# Side-chain substitutions in a nanobody directed at a Kp4 domain protein

The target is a killer toxin Kp4 domain-containing protein from Trichoderma, and the binder is a nanobody of 115 residues.

Target sequence: MLFKLAITIIASTAGVSALGINCEGSAYCSGVLGNPGANDEPLPDMVDIIDYGIDDNRWYAAGEHIACDQPSGVCAFVQKTSGAMGTDIARVVRDLANHGCTVCGSVPLGFPGTNDVNNGEVTFNFVGLDDMGSCSGLC

Starting nanobody: QVQLQESGGGLVQPGGSLRLSCAASGSIENLLYVGWYRQPPGKQREWVATIYRLGSIRYADSVKGRFAISRDNAKNTVYLQMNDLKPEDTAVYYCNAKLRRQDSWGQGTQVTVSS

Computed backbone of the complex, before any changes:
């Protein structure tokens, strides 16, 4: 009878769970914290104008504003990668509205094939009225 | 390309009302949004109000409760009803519309509120 003791080394990592498609964002994504513009539920309108109006052939760098809603201070932009083409942005943003997001949220650029925002995402989040510049609608 | 023409500006006393019209050269049903902007004397152009294709409406805080945006698809026209006008509302008012990637601006209409 052969005794082979396999010593399993358990590496404990304090791993951060990757988020898939979600409606998370700043506390200012709620009207309760002094952002009454969030109560206008701007995300479906912003998704509509991106889906139909974005330039498919334009490169959007990470952090570059794609669309903004002036009263809420919410903008759409790419995060967690270097950027994305307009066609790739348009392909995934409808999924946020269909997911039930109304103000803020994130969708992976590889959705639904990958459901992990850490490989790149389109996010809708509060940026503040001062940081939107003059953008209202598509930027 | 949709062409836009503003009308309805003029001289009005404080507390008065005006209705601005933005007439489009074609159907407005497929415009992604229509907005009103204004440029006060010596200042940069500022956003006033927007109506989205899906019917949602937004107002700048400075005009909320006094101004009302609406549209009439049969007349291909967007309106800005301006009530309780104040001297600080004095500006050239522009309409703006988005149809896919086409961004159209009217030539503007002057509104002067003078005591």
């Amino acid at each position: 009878m052969l005794f082979k003791l396999a010593i399993t080394i358990i590496a404990s990592t304090a791993g951060v769970s990757a988020l898939g498609i979600n409606c998370e964002g700043s506390a200012y994504c709620s009207g309760v914290l002094g952002n009454p513009g969030a109560n206008d539920e701007p995300l479906p309108d912003m998704v509509d104008i991106i889906d139909y109006g974005i330039d498919d052939n334009r490169w959007y760098a990470a952090g570059e504003h794609i669309a903004c809603d002036q009263p809420s201070g919410v903008c759409a932009f790419v995060q967690k990668t270097s950027g994305a083409m307009g066609t790739d942005i348009a392909r995934v943003v409808r999924d946020l509205a269909n997911h039930g997001c109304t103000v803020c949220g994130s969708v992976p650029l590889g959705f639904p094939g990958t459901n992990d925002v850490n490989n790149g995402e389109v996010t809708f989040n509060f940026v503040g009225l001062d940081d939107m510049g003059s953008c209202s609608g598509l930027c | 390309q949709v062409q836009l023409q503003e009308s309805g500006g003029g001289l009005v006393q404080p507390g008065g009302s005006l209705r601005l019209s933005c007439a489009a050269s074609g159907s407005i049903e497929n415009l992604l949004y229509v907005g009103w902007y204004r440029q006060p004397p010596g200042k940069q152009r500022e956003w006033v109000a927007t109506i989205y294709r899906l019917g949602s409406i937004r107002y700048a805080d400075s005009v909320k409760g006094r101004f009302a945006i609406s549209r009439d698809n049969a007349k291909n026209t967007v309106y800005l009803q301006m009530n309780d006008l104040k001297p600080e509302d004095t500006a050239v008012y522009y309409c703006n519309a988005k149809l896919r990637r086409q961004d159209s601006w009217g030539q503007g209409t002057q509104v002067t509120v003078s005591s």

The site comprises a target helix bearing Asp45, Asp48, Ile49 and Tyr52, the region around Asp69, and the C-terminal loop around Leu138. Numbering is sequential along each chain, not by an antibody scheme, and residues are the nanobody's unless attributed to the target. Every structure and outcome here is computed, not measured. Each design is built on, and compared with, the best so far, called the incumbent.

## 1. Position 53

Phenylalanine in place of Arg53 in CDR2 is predicted to impair binding severely. The arginine forms a salt bridge with target Asp48, which a neutral ring cannot replace, and no reliable pose emerges.

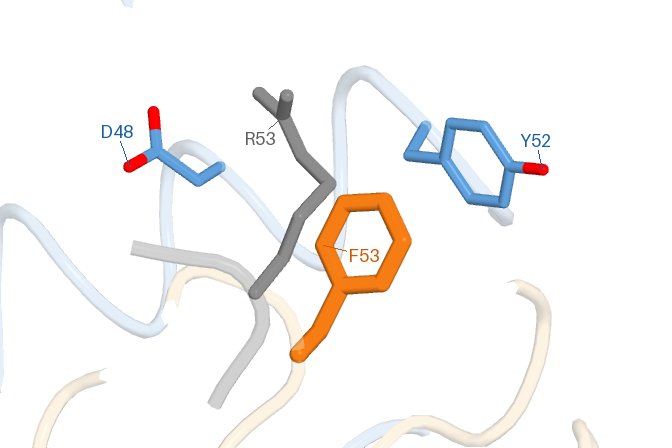
Phenylalanine (orange, new) in place of Arg53 (gray, old), with target Asp48 and Tyr52 (blue). The close-ups each come from a single predicted structure, whose polar contacts are dashed; the text goes by what most predictions agree on, which may be fewer bonds.

## 2. Position 33

Asparagine in place of Tyr33 in CDR1 is predicted to be very harmful. The tyrosine lies against target Ile49 and Gly137 and hydrogen-bonds to the backbone of target Leu138. The complex becomes uncertain, perhaps because a short amide cannot fill the ring's space.

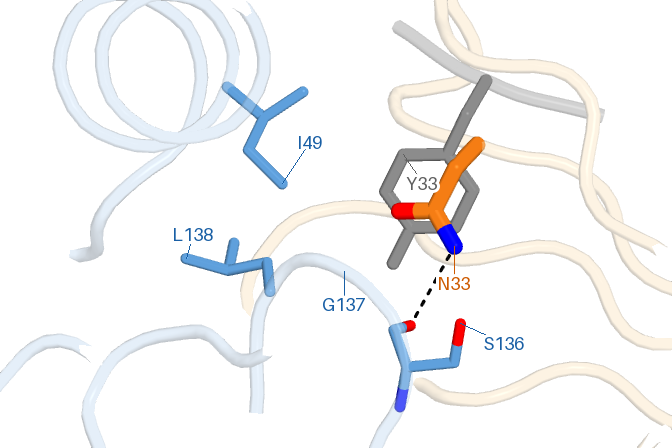
Asparagine in place of Tyr33, with target Ile49, Gly137 and Leu138.

## 3. Positions 54, 56 and 58

Arginine in place of Leu54, lysine in place of Ser56 and asparagine in place of Arg58 are together predicted to impair binding greatly. The original CDR2 residues engage the target's acids: Leu54 rests on Asp48, Ser56 hydrogen-bonds to Asp45, and Arg58 pairs with Asp45 and Asp69. With no dependable pose, the cause cannot be singled out, but extra positive charge evidently does not suffice.

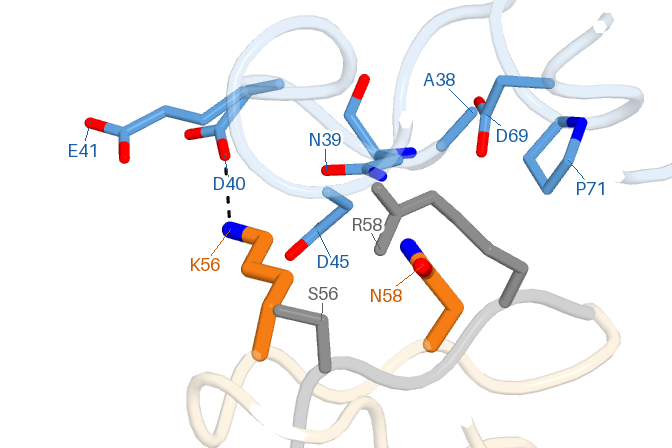
Asparagine in place of Arg58 and lysine in place of Ser56, with target Asp40, Asp45, Asp69 and Pro71.

## 4. Positions 33, 52 and 101

Phenylalanine in place of Tyr33, aspartate in place of Tyr52 and lysine in place of Arg101 are predicted to be very harmful, leaving the pose unresolved. In the incumbent, the nanobody's Tyr52 covers target Asp45 and Ile49 and hydrogen-bonds to target Asp69, so aspartate here could be repelled. The design also removes Tyr33's hydroxyl and alters a CDR3 residue that meets target Ile54 and Asp55.

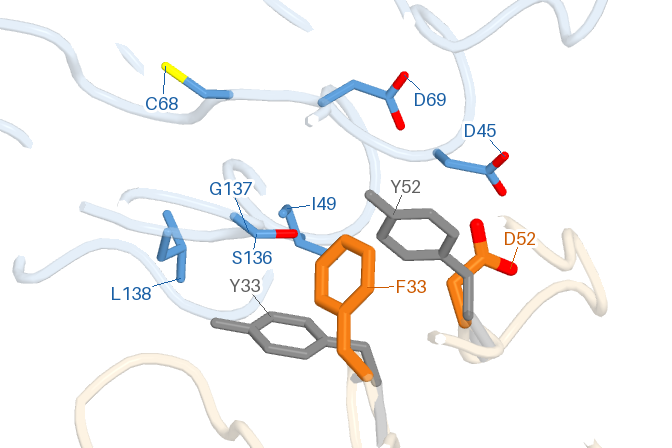
Phenylalanine in place of Tyr33 and aspartate in place of Tyr52, overlaid on the earlier pose, with target Asp45, Ile49, Asp69 and Leu138.

## 5. Position 100

Glycine in place of Arg100 in CDR3 is predicted to improve binding, and this design becomes the incumbent. A hydrogen bond to the backbone of target Tyr52 disappears, and glycine only grazes that residue and target Gly53. Arg53, however, now leans on the target tyrosine, suggesting that removing bulk lets the nanobody settle against the helix.

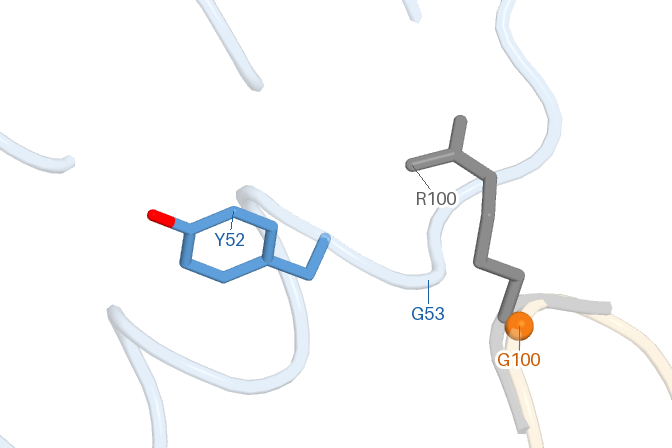
Glycine in place of Arg100, with target Tyr52 and Gly53.

## 6. Position 33

Phenylalanine in place of Tyr33, now alone, is predicted to impair binding sharply. Only the hydroxyl is removed, yet no trustworthy pose remains. The hydrogen bond to the backbone of target Leu138 therefore appears important in this incumbent.

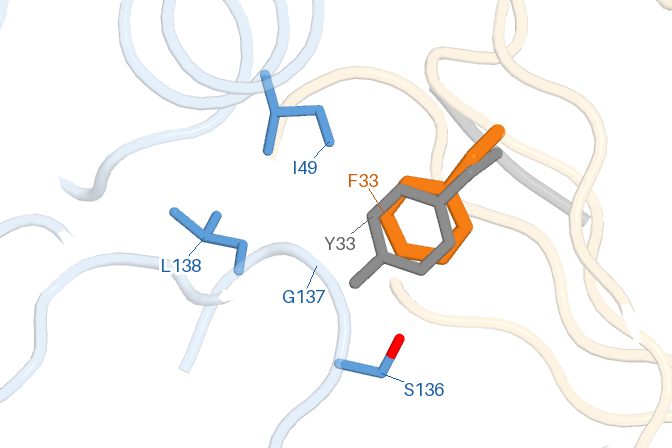
Phenylalanine in place of Tyr33, with target Ile49, Gly137 and Leu138.

## 7. Positions 98, 101 and 103

Glutamine in place of Lys98, threonine in place of Arg101 and asparagine in place of Asp103 are jointly predicted to be helpful, and all three CDR3 substitutions are carried forward. Whereas Lys98 merely lies against target Leu138, Gln98 adds hydrogen bonds to the backbone of target Ser136 and Leu138. Position 101 trades a salt bridge with target Asp55 for packing on target Leu138, and position 103, previously unengaged, bonds to the backbone of target Ser136. Neutral amides plausibly suit this exposed main chain.

The pose also shifts. Asn30 bonds to target Tyr52, Leu32 reaches target Leu138 and Lys64 pairs with target Asp40, while Tyr33 loses its bond to target Leu138 and Arg58 its bridge to target Asp45.

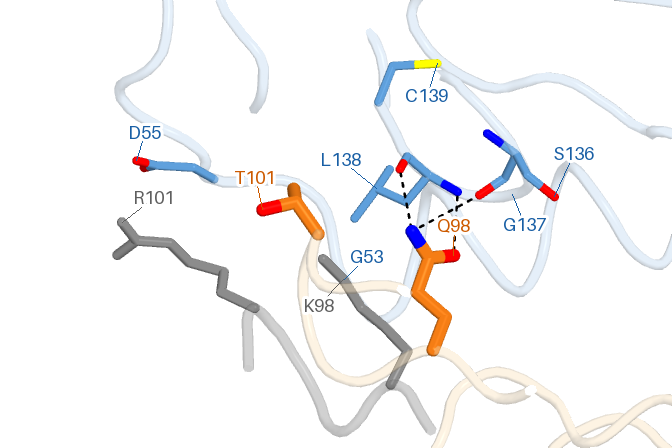
Glutamine in place of Lys98 and threonine in place of Arg101, with target Asp55, Ser136, Gly137 and Leu138.

## 8. Position 53

Glutamate in place of Arg53 is predicted to be very harmful. It substitutes an acid for the partner of target Asp48 and removes the arginine that rests on target Tyr52. Repulsion may explain why no credible pose is found.

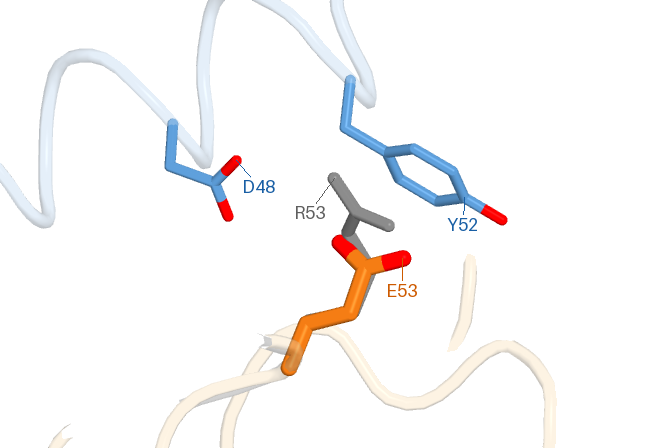
Glutamate in place of Arg53, overlaid on the earlier pose, with target Asp48 and Tyr52.

## 9. Positions 53 and 56

Methionine in place of Arg53 and glycine in place of Ser56 are predicted to impair binding heavily. Methionine still lies on target Tyr52 but cannot pair with target Asp48, and glycine forfeits the hydrogen bond to target Asp45. Asn30 and Leu32 also let go of target Tyr52. Packing alone seems a poor substitute for these polar contacts.

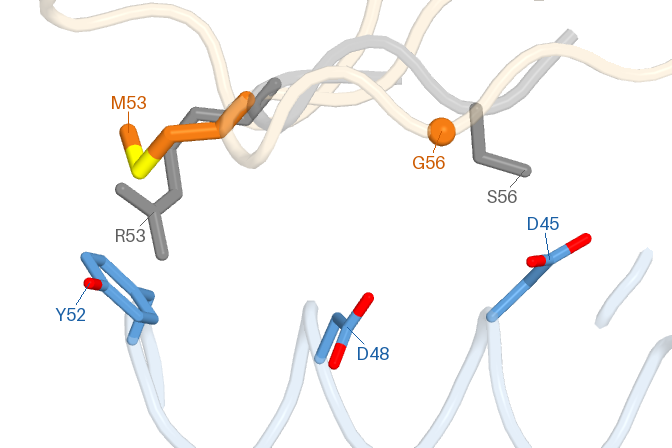
Methionine in place of Arg53 and glycine in place of Ser56, with target Asp45, Asp48 and Tyr52.

## 10. Positions 30, 33 and 101

Glycine in place of Asn30, phenylalanine in place of Tyr33 and arginine in place of Thr101 are predicted to be harmless but bring no gain, so the incumbent stands. Hydrogen bonds from position 30 to target Tyr52 and from position 33 to the backbone of target Ser136 vanish, though the ring still covers target Ile49 and Gly137. Arg101 contacts target Leu138 and Cys139 but approaches the like-charged Arg58. The hydroxyl may be dispensable now that Gln98 and Asn103 hold the target's terminal loop.

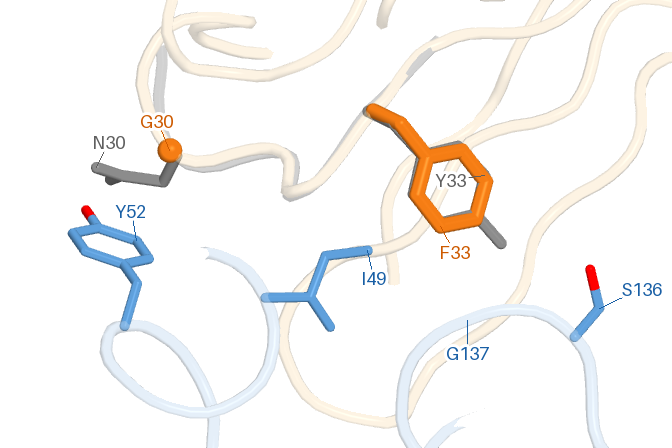
Phenylalanine in place of Tyr33 and glycine in place of Asn30, with target Ile49, Tyr52, Ser136 and Gly137.

## 11. Positions 32, 52 and 56

Phenylalanine in place of Leu32, asparagine in place of Tyr52 and asparagine in place of Ser56 are predicted to be very harmful. Leu32 and the nanobody's Tyr52 both cover target Ile49, while Ser56 bonds to target Asp45. Reshaping all three may spoil the fit to the helix, although the pose is too uncertain to show how.

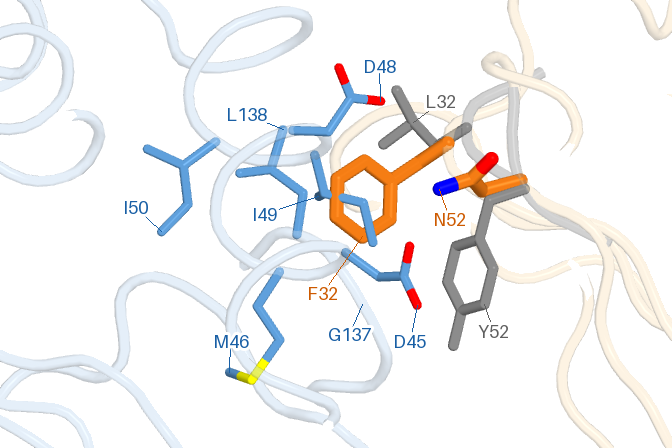
Phenylalanine in place of Leu32 and asparagine in place of Tyr52, overlaid on the earlier pose, with target Asp45, Ile49 and Leu138.

## 12. Positions 56 and 98

Threonine in place of Ser56 and lysine in place of Gln98 are predicted to impair binding greatly. Threonine retains the bond to target Asp45, but lysine loses both backbone bonds to target Ser136 and Leu138. The pose shifts, restoring Tyr33's bond to target Leu138 while Asn30 and Arg53 leave target Tyr52. Losing glutamine is the likelier cause, though it is not isolated.

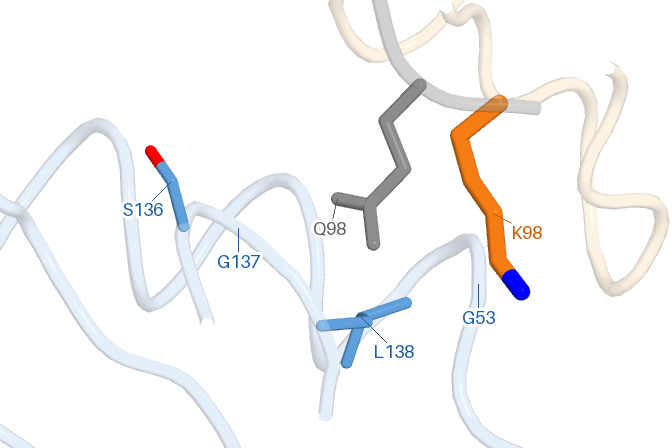
Lysine in place of Gln98, with target Ser136, Gly137 and Leu138.

## 13. Position 57

Leucine in place of Ile57 is predicted to be harmless, with no gain to carry forward. Neither side chain at this CDR2 position makes lasting contact with the target.

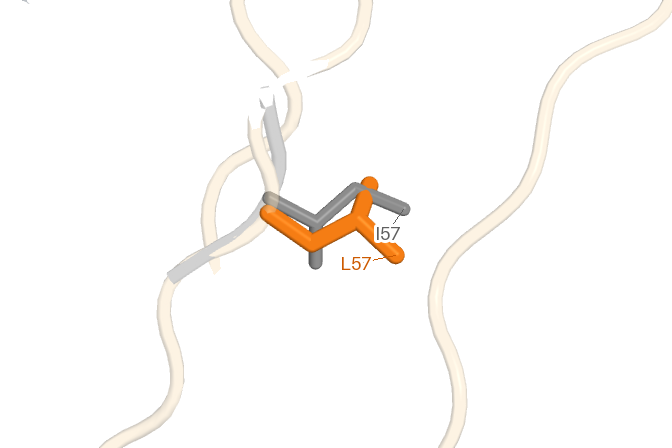
Leucine in place of Ile57, with no target residue near enough to draw.

## 14. Positions 30 and 33

Arginine in place of Asn30 and phenylalanine in place of Tyr33 are predicted to improve binding, giving a new incumbent. Arg30 only brushes target Tyr52, where asparagine made a hydrogen bond. Phe33 keeps the packing on target Ile49 and Gly137 without the bond to target Ser136, and Lys64 loses its bridge to target Asp40. These contacts do not explain the gain.

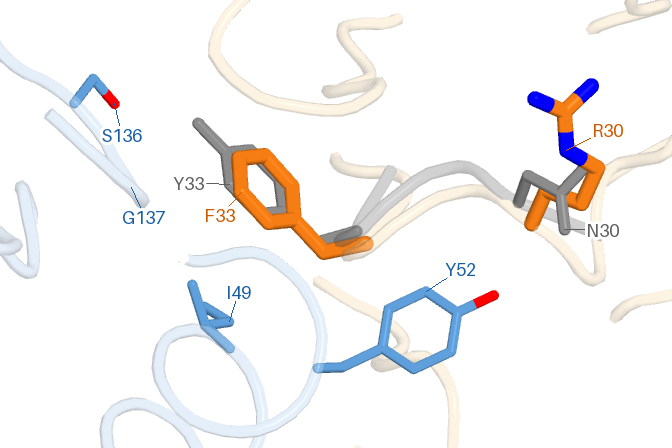
Phenylalanine in place of Tyr33 and arginine in place of Asn30, with target Ile49, Tyr52, Ser136 and Gly137.

## 15. Positions 32 and 54

Tyrosine in place of Leu32 and phenylalanine in place of Leu54 are predicted to be harmful. Tyr32 keeps the leucine's contacts and adds target Gly53, while position 54 moves from target Asp48 to target Tyr52. Despite new contacts elsewhere, the salt bridges from Arg53 to target Asp48 and from Arg58 to target Asp40 break, suggesting that the larger rings displace CDR2.

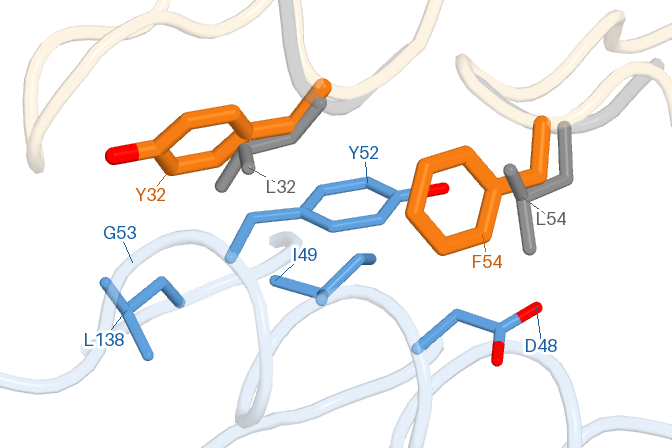
Tyrosine in place of Leu32 and phenylalanine in place of Leu54, with target Asp48, Ile49, Tyr52 and Gly53.

## 16. Positions 33 and 53

Methionine in place of Phe33 and tyrosine in place of Arg53 are predicted to impair binding severely. Met33 keeps target Gly137 but loses target Ile49, and Tyr53 holds neither target Asp48 nor target Tyr52. New hydrogen bonds from Tyr37 and Asn96 to target Ser136 apparently cannot compensate, and Gln98 loses its own bond there.

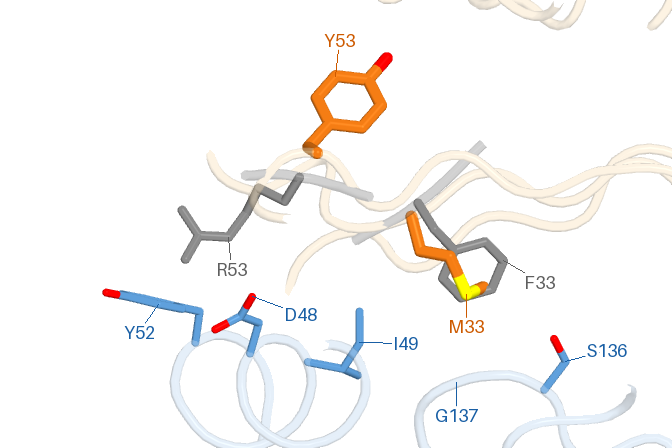
Methionine in place of Phe33 and tyrosine in place of Arg53, with target Asp48, Ile49, Tyr52 and Gly137.

## 17. Positions 32, 56 and 100

Isoleucine in place of Leu32, arginine in place of Ser56 and valine in place of Gly100 are predicted to be very harmful. The substitutions remove the serine bonded to target Asp45 and put beta-branched side chains at two positions near target Leu138. Crowding is plausible, but no reliable pose is available to confirm it.

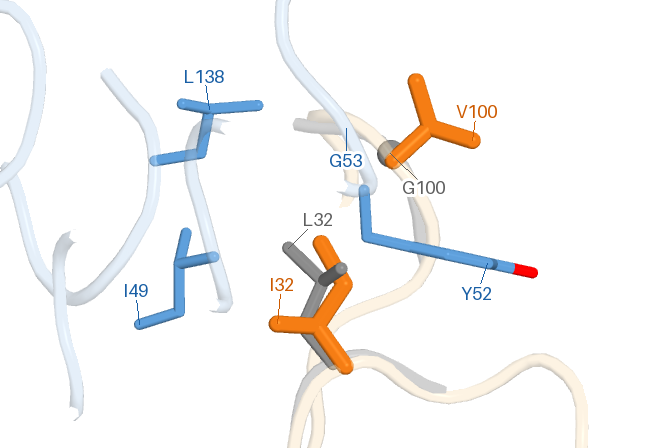
Isoleucine in place of Leu32 and valine in place of Gly100, with target Ile49, Tyr52, Gly53 and Leu138.

## What the target asks of a binder

The best design overall is design 14, which carries Arg30, Phe33, Gln98, Gly100, Thr101 and Asn103. It is predicted to bind far better than the starting nanobody, with a confidently modelled interface.

Final nanobody: QVQLQESGGGLVQPGGSLRLSCAASGSIERLLFVGWYRQPPGKQREWVATIYRLGSIRYADSVKGRFAISRDNAKNTVYLQMNDLKPEDTAVYYCNAQLGTQNSWGQGTQVTVSS

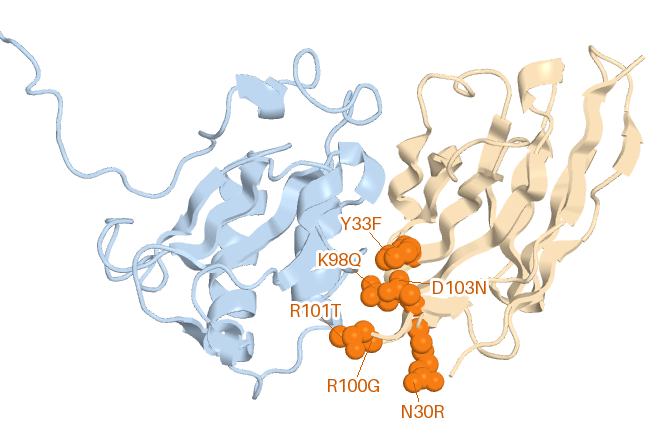
The final complex, with the target pale blue, the nanobody pale orange and the substituted side chains as orange spheres.

Against the target's acids, the predictions favor Arg53 paired with Asp48, Ser56 bonded to Asp45, and Arg58 bridging Asp40 and Asp69. Over target Ile49 they favor Leu32, the nanobody's Tyr52 and an aromatic ring at position 33. For the target's terminal loop they favor neutral polar residues, with Gln98 and Asn103 bonding to its backbone and Thr101 resting on Leu138, alongside glycine at position 100. Several of these preferences rest only on combined substitutions.

The predictions disfavor replacing Arg53, introducing acids into CDR2 opposite the target's aspartates, enlarging Leu32 and Leu54 together, and removing Tyr33's hydroxyl before CDR3 supplies its own hydrogen bonds to the terminal loop.